# Designing a minibinder against ribosome-binding factor A

The target is bacterial ribosome-binding factor A.

Target sequence: MYTRSDRIRKALIKEISDIIQRHVKDPRISGIVSVTDVEVSADYKYAKTYVSVFGTEEQKEQTLEALQDSTPYIRSEIGKRVRLRYTPEIEFIRDDSLERGSRITELIDKISRGEL

Starting binder sequence: DRRRRIIRRLRAIVRILRRRAEVAFENLLNADDDDEGGEADYYHYQYNYYIYLIFQYLSLINEIEASQ

Predicted structure:
């Protein structure tokens, strides 16, 4: 089942990811940033953009501030790229889910055995 | 020294993962907007999986560099 809301969510994930990766040039964005999800409000006027950031707590905070300061630019770019009657306001929300997991323990074990 | 060799190997793995993430990212950008299936969702998941692995390897490098 493909809804208008799902199409807009997918388009925003794609275009916001591209804009952040290739067009936002703020030096406060010093590490890897990934868009993990976008939630669009029922009236399509507001979009929460969840981002995972690698770095120290300070680096993460600076990156989020840079993204938030860049929302007028990002919103303008979205308006050029996505066919919408109204371009939603963008809020960036930190998502730490890509940092969690037991994978690092497994990697450490492999190094101890000489397998890496 | 052994520590530097391990870090070099981990950074080489990160470089491979970065290239794979870049391919997944390009596939995401090129995914057909009219695809009802989940081509965009698939490449988005794949991209984030590679980013997750990169985060794990970078965290490990940081731990090794912080130790004596």
């Amino acid at each position: 089942m493909y809804t208008r809301s799902d199409r807009i969510r997918k388009a925003l994930i794609k275009e916001i990811s591209d804009i952040i990766q290739r067009h936002v040039k703020d030096p406060r964005i010093s590490g890897i940033v990934s868009v993990t999800d976008v939630e669009v409000s029922a009236d399509y006027k507001y979009a929460k953009t969840y981002v995972s950031v690698f770095g120290t707590e300070e680096q993460k905070e600076q990156t989020l501030e840079a993204l938030q300061d860049s929302t007028p630019y990002i919103r303008s770019e979205i308006g050029k790229r996505v066919r919408l009657r109204y371009t939603p306001e963008i809020e960036f929300i930190r998502d730490d889910s890509l940092e969690r997991g037991s994978r690092i323990t497994e990697l450490i074990d492999k190094i101890s055995r000489g397998e890496l | 020294d052994r520590r530097r060799r391990i870090i070099r190997r981990l950074r080489a793995i990160v470089r491979i993962l970065r290239r794979r993430a870049e391919v997944a990212f390009e596939n995401l950008l090129n995914a057909d907007d009219d695809d009802e299936g989940g081509e965009a969702d698939y490449y988005h998941y794949q991209y984030n999986y590679y980013i997750y692995l990169i985060f794990q390897y970078l965290s490990l490098i940081n731990e090794i560099e912080a130790s004596q």

All structures and binding outcomes here are computer predictions, not measurements.

## Trial 1

Problem: Is predicted binding preserved in the p.Ala40Leu variant?

Solution: Preserved and improved. Ala40, in the binder's second helix, has no steady partner, whereas leucine rests against target Lys10 and Lys14. The larger side chain probably reaches the hydrocarbon stems of these lysines. This variant becomes the template, the design on which further changes are made.

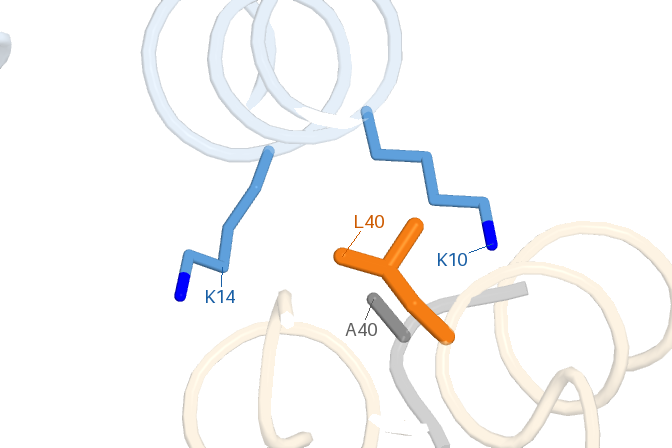
The p.Ala40Leu site, with the old side chain gray, the new one orange, and target Lys10 and Lys14 blue. Here and below, any dashes link polar atoms that lie close in one sampled model; the text goes by what most predictions agree on, which may be fewer bonds.

## Trial 2

Problem: Does p.Glu26Ser make this a better binder in the model?

Solution: No, it is about the same. Glu26, in the binder's first helix, forms a salt bridge with target Arg22, while serine holds no lasting contact. Binder Asn48 also loses its hydrogen bond to the backbone of target Val35. Neither link appears essential, and the template stays.

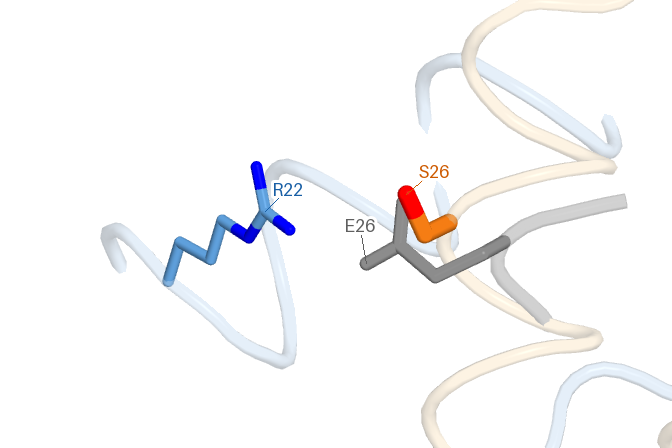
The p.Glu26Ser site with target Arg22.

## Trial 3

Problem: Is the p.Ala31Pro variant predicted to lose affinity?

Solution: Yes, a great deal. Either residue in this binder loop only grazes target Lys14, so the contacts do not explain the loss. Proline restricts the backbone and lacks an amide hydrogen, which may disturb the loop. The template keeps Ala31.

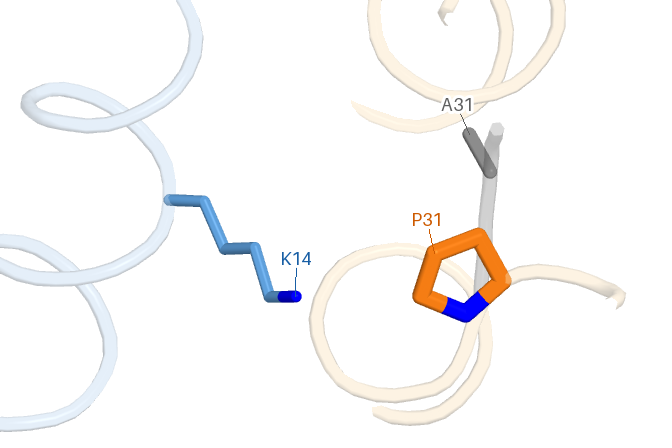
The p.Ala31Pro site with target Lys14.

## Trial 4

Problem: Does p.Tyr57Ile weaken or strengthen the modelled association?

Solution: It weakens it. Both side chains meet target Leu107 from the second helix, but other contacts disappear. Binder Asn48 and Gln56 lose hydrogen bonds to the target backbone at Val35 and Glu99, respectively, and binder Ile51 leaves target Ser34. The ring may help seat the whole helix, and Tyr57 stays.

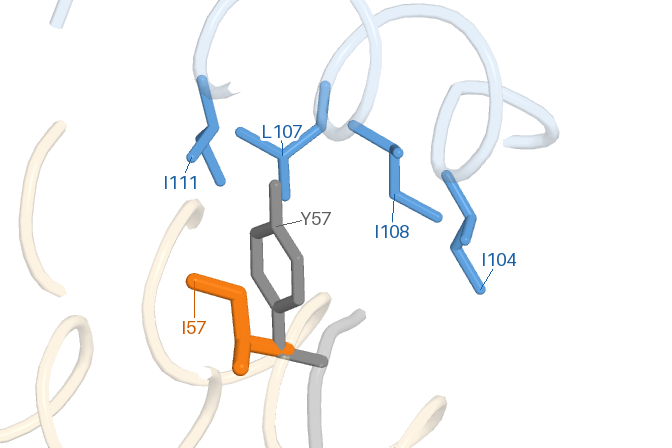
The p.Tyr57Ile site with target Ile104, Leu107, Ile108 and Ile111.

## Trial 5

Problem: In which direction, if any, does p.Phe25Ala move predicted binding?

Solution: Sharply downward. Phe25, in the binder's first helix, lies across target Ser17, Gln21 and Arg22. The alanine variant cannot be placed reliably, so its contacts are unknown, but a methyl group is presumably too small to cover this helical surface. Phe25 is retained.

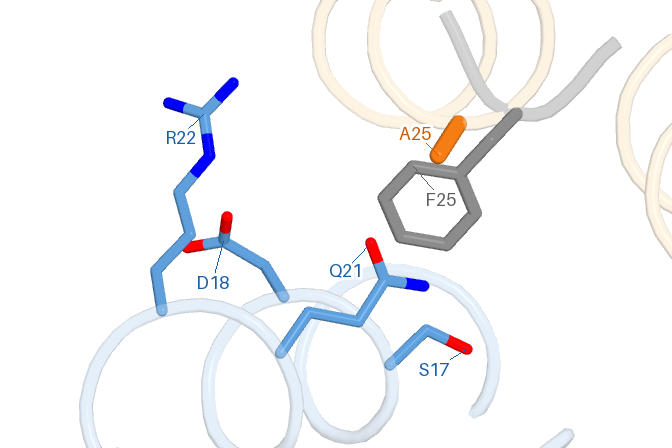
The p.Phe25Ala site with target Ser17, Asp18, Gln21 and Arg22.

## Trial 6

Problem: Is computed binding preserved with p.Phe55Leu?

Solution: No, it is reduced. From the second helix, binder Phe55 touches target Ile32, Ser52, Val53, Phe54 and Leu98. Leucine keeps only Ile32 and Phe54, suggesting that this largely hydrophobic patch needs the broader ring. A new contact between binder Asp35 and target Lys10 does not compensate, and the template stands.

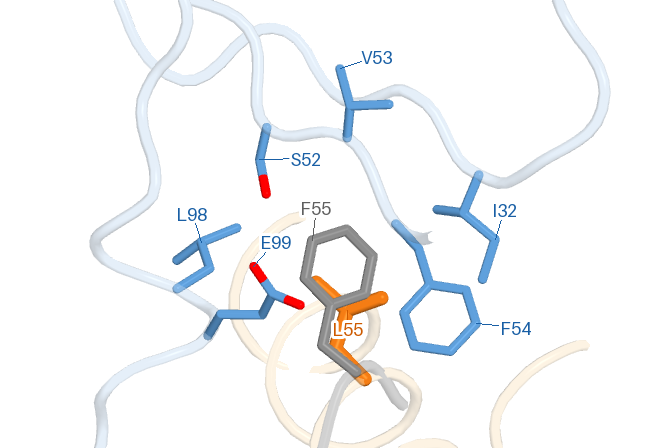
The p.Phe55Leu site with target Ile32, Ser52, Val53, Phe54 and Leu98.

## Trial 7

Problem: Does p.Glu26Asp/p.Asn48Leu make a better predicted binder?

Solution: Yes, it does. Binder Asp26 preserves the salt bridge to target Arg22. In the second helix, Asn48 hydrogen-bonds to target Ser34 and the Val35 backbone, whereas Leu48 nestles against target Thr36 and Leu98.

The binder also shifts: its Asp35 meets target Lys10, its Tyr45 meets target Leu107, and its Tyr47 hydrogen-bonds to target Ser34. Meanwhile, binder Ile51 and Phe55 part from target Ser34 and Leu98, respectively. Added hydrophobic contact is a plausible cause of the gain, but neither change is tested alone. Both enter the template.

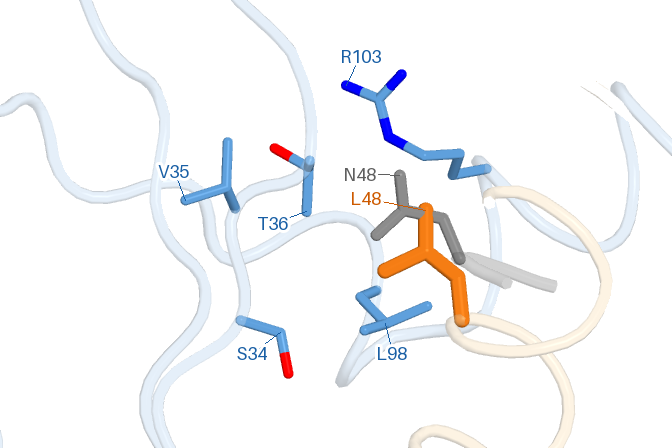
The p.Asn48Leu site with target Ser34, Val35, Thr36 and Leu98.

## Trial 8

Problem: Does the p.Arg3Leu variant lose predicted affinity?

Solution: No, it is essentially preserved. Near the start of the binder's first helix, neither side chain steadily engages the target. The backbone of binder Asp35 gains a hydrogen bond to target Tyr2, without evident benefit. The template keeps Arg3.

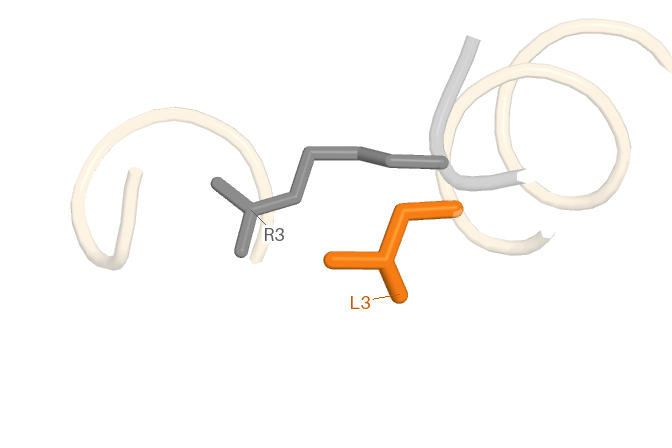
The p.Arg3Leu site, with no target residue near enough to draw.

## Trial 9

Problem: Does p.Gln56Gly weaken or strengthen the computed association?

Solution: It does neither appreciably. Gln56, in the binder's second helix, hydrogen-bonds to the backbone of target Glu99, while glycine has no stable partner. Binder Tyr49 and Tyr52 lose touch with target Ile104, but binder Phe55 regains target Leu98, perhaps offsetting the losses. The template is unchanged.

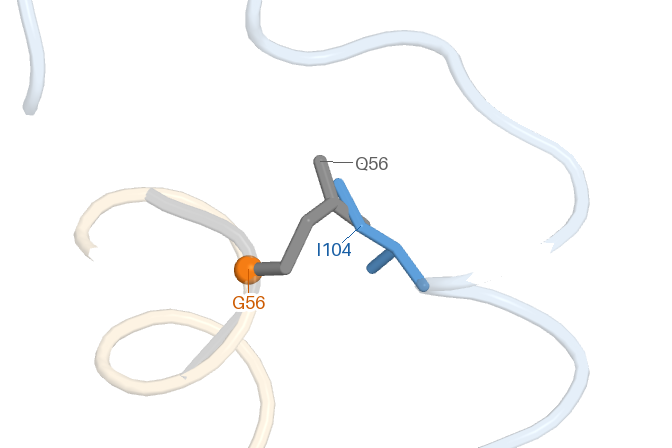
The p.Gln56Gly site with target Ile104, the old binder overlaid on the new pose.

## Trial 10

Problem: Which way, if at all, does predicted binding move with p.Tyr52Leu/p.Leu58Ser?

Solution: Downward. Both positions lie in the binder's second helix. Tyr52 touches target Leu98, Gly101 and Ile104, of which leucine retains only Leu98, and Ser58 gives up the contact that Leu58 makes with target Phe54.

Elsewhere, binder Leu48 leaves target Leu98, binder Asp35 loses its packing and salt bridge with target Lys10, and binder Asp33 meets target Ala11. Reduced hydrophobic coverage probably matters, though the two changes cannot be separated. Neither is kept.

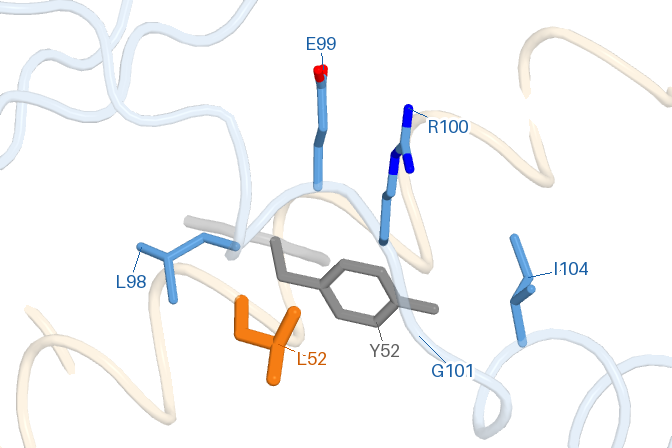
The p.Tyr52Leu site with target Leu98, Gly101 and Ile104.

## Trial 11

Problem: Is modelled binding preserved in the p.Leu28Gln/p.Asp33Trp variant?

Solution: No, it is greatly reduced. In the binder's first helix, Leu28 brushes target Lys14, and glutamine brushes both Ile13 and Lys14. In the loop, Trp33 trades the aspartate's salt bridge with target Lys14 for contact with target Ala11. The backbone of binder Leu29 gains a hydrogen bond to that lysine.

Tryptophan may be too bulky, or Leu28 may support the binder's own fold, but this pairing cannot tell us which. The template stays.

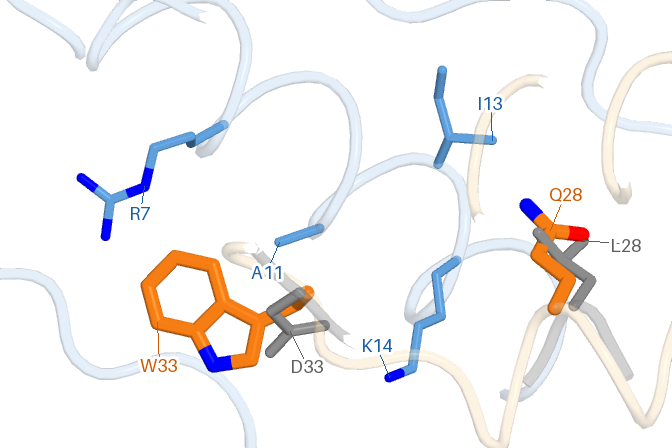
The p.Leu28Gln/p.Asp33Trp sites with target Arg7, Ala11, Ile13 and Lys14.

## Trial 12

Problem: Is p.Arg18Gln expected to make a better binder?

Solution: No, much the same one. Arg18, in the binder's first helix, only skims target Ile32, and glutamine makes no persistent contact, so little seems to be at stake. Binder Asp33 meets target Ala11, while binder Asp35 loses its packing and salt bridge with target Lys10. Arg18 remains.

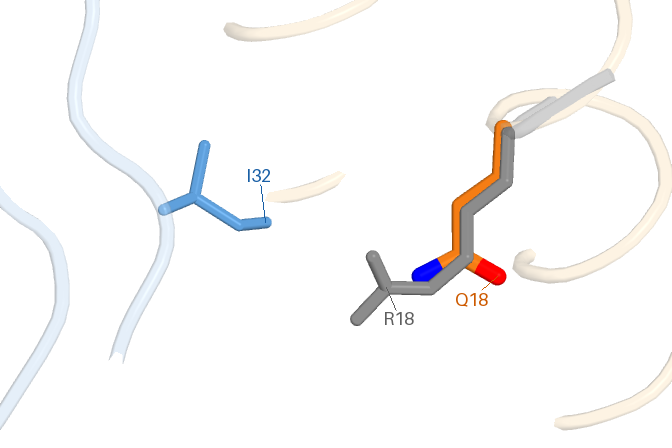
The p.Arg18Gln site with target Ile32.

## Trial 13

Problem: Does the p.Asp33Val variant lose computed affinity?

Solution: No, it is predicted to gain affinity. The binder loop gives up its salt bridge to target Lys14, and valine settles against target Arg7 and Ala11. The backbone of binder Leu29 now hydrogen-bonds to that lysine, while binder Asp35 loses its packing and salt bridge with target Lys10.

A compact nonpolar group seems to suit this spot better than a charge. Losing Asp33 is therefore unlikely by itself to explain trial 11. Val33 joins the template.

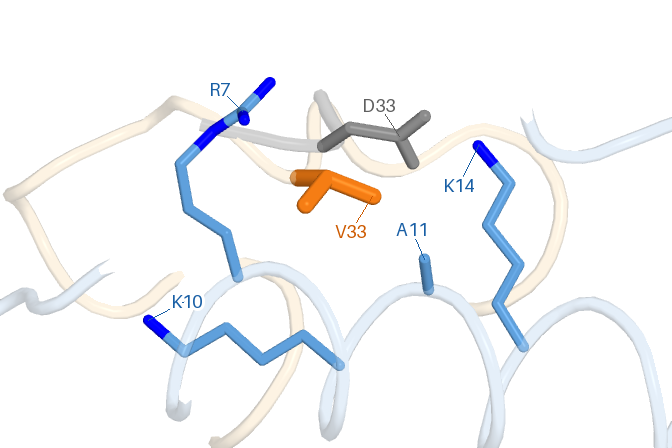
The p.Asp33Val site with target Arg7, Lys10, Ala11 and Lys14.

## Trial 14

Problem: On this template, does p.Arg3Leu weaken or strengthen the predicted association?

Solution: Neither to any real extent. Binder position 3 again has no lasting target contact with either side chain, consistent with a site outside the interface. The change is not adopted.

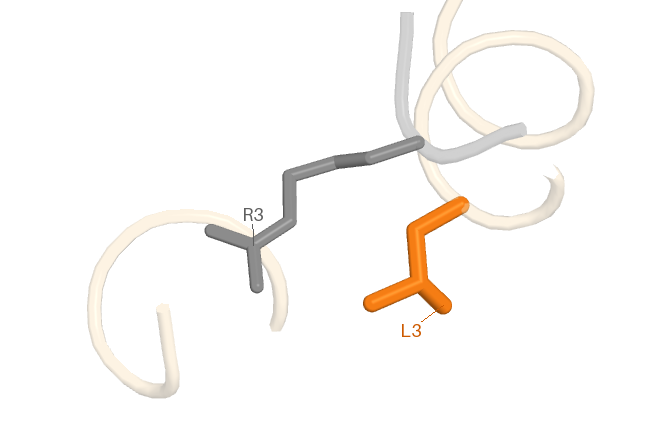
The p.Arg3Leu site, with no target residue within drawing range.

## Trial 15

Problem: In which direction, if any, does p.Leu40Glu shift modelled binding?

Solution: Steeply downward. Binder Leu40 leans on target Lys10 and Lys14, whereas glutamate touches only Lys10 and forms no salt bridge. Binder Val33 leaves target Arg7, and binder Asp41 loses its salt bridge to target Arg9. New contacts from binder Arg18 and Phe25 to target Ile32 and Asp18, respectively, do not compensate.

With alanine also inferior, this site appears to reward nonpolar bulk despite the nearby positive charges. Leu40 stays.

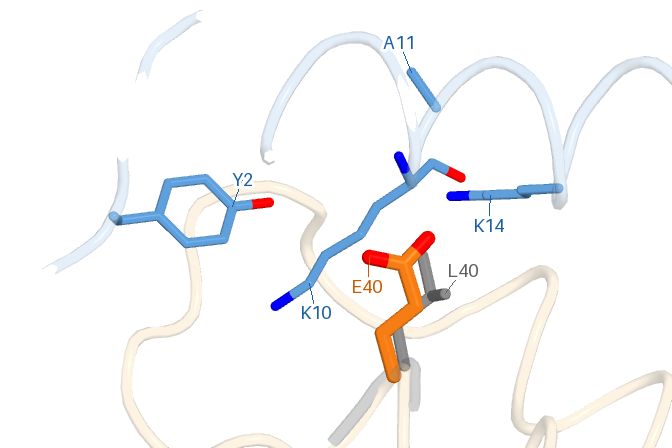
The p.Leu40Glu site with target Tyr2, Lys10, Ala11 and Lys14.

## Trial 16

Problem: Is predicted binding preserved with p.Leu29Phe?

Solution: No, it is reduced. At this position in the binder's first helix, both residues lie against target Lys14 and Asp18 and make a backbone hydrogen bond to that lysine. Binder Phe25 even gains contact with target Asp18, so the contacts leave the decline unexplained. The template keeps Leu29.

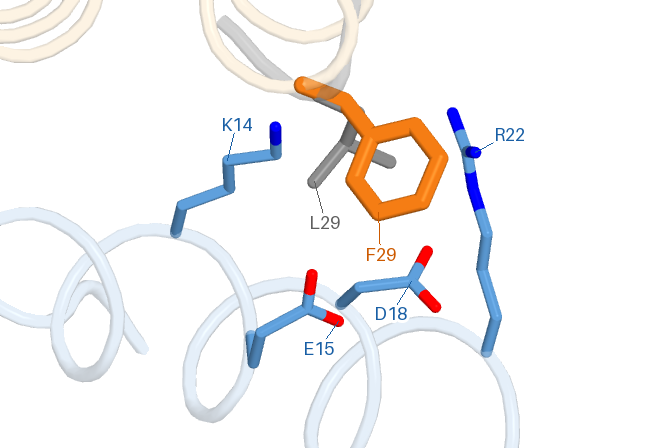
The p.Leu29Phe site with target Lys14, Glu15, Asp18 and Arg22.

## What the target wants from a binder

The best design comes from trial 13 and carries p.Glu26Asp/p.Asp33Val/p.Ala40Leu/p.Asn48Leu. It is predicted to bind far better than the starting design, with a confidently modelled interface.

Final binder sequence: DRRRRIIRRLRAIVRILRRRAEVAFDNLLNADVDDEGGELDYYHYQYLYYIYLIFQYLSLINEIEASQ

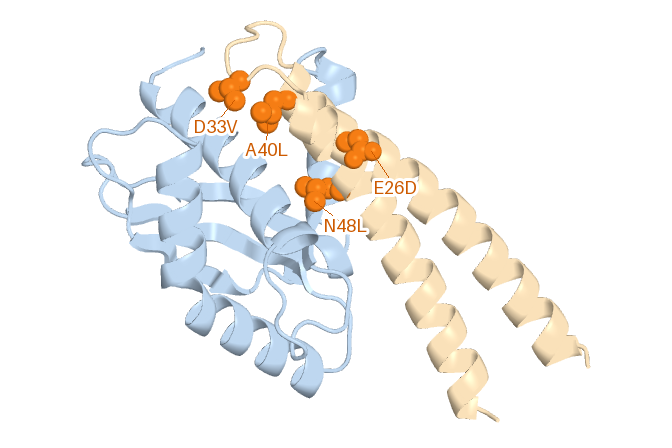
The final complex, with the target pale blue, the binder pale orange, and side chains that differ from the start as orange spheres.

The predictions favor aromatic rings at binder position 25, against target Ser17, Gln21 and Arg22, and at position 55, against target Ile32, Val53 and Phe54. They also prefer tyrosine to isoleucine at binder position 57, perhaps for indirect reasons. Along the charged target helix from Arg7 to Asp18, they favor aliphatic side chains: binder Leu29, Val33 and Leu40.

Binder Leu48 and Tyr52 near target Leu98, binder Leu58 beside target Phe54, and binder Asp26 opposite target Arg22 are supported only by paired changes. Binder positions 3, 18, 26 and 56 tolerate the substitutions tried.

In the binder, the predictions argue against shrinking Phe25 or Phe55, placing proline at 31, enlarging Leu29 to phenylalanine, combining Gln28 with Trp33, or putting glutamate at 40, however inviting the target's lysines look.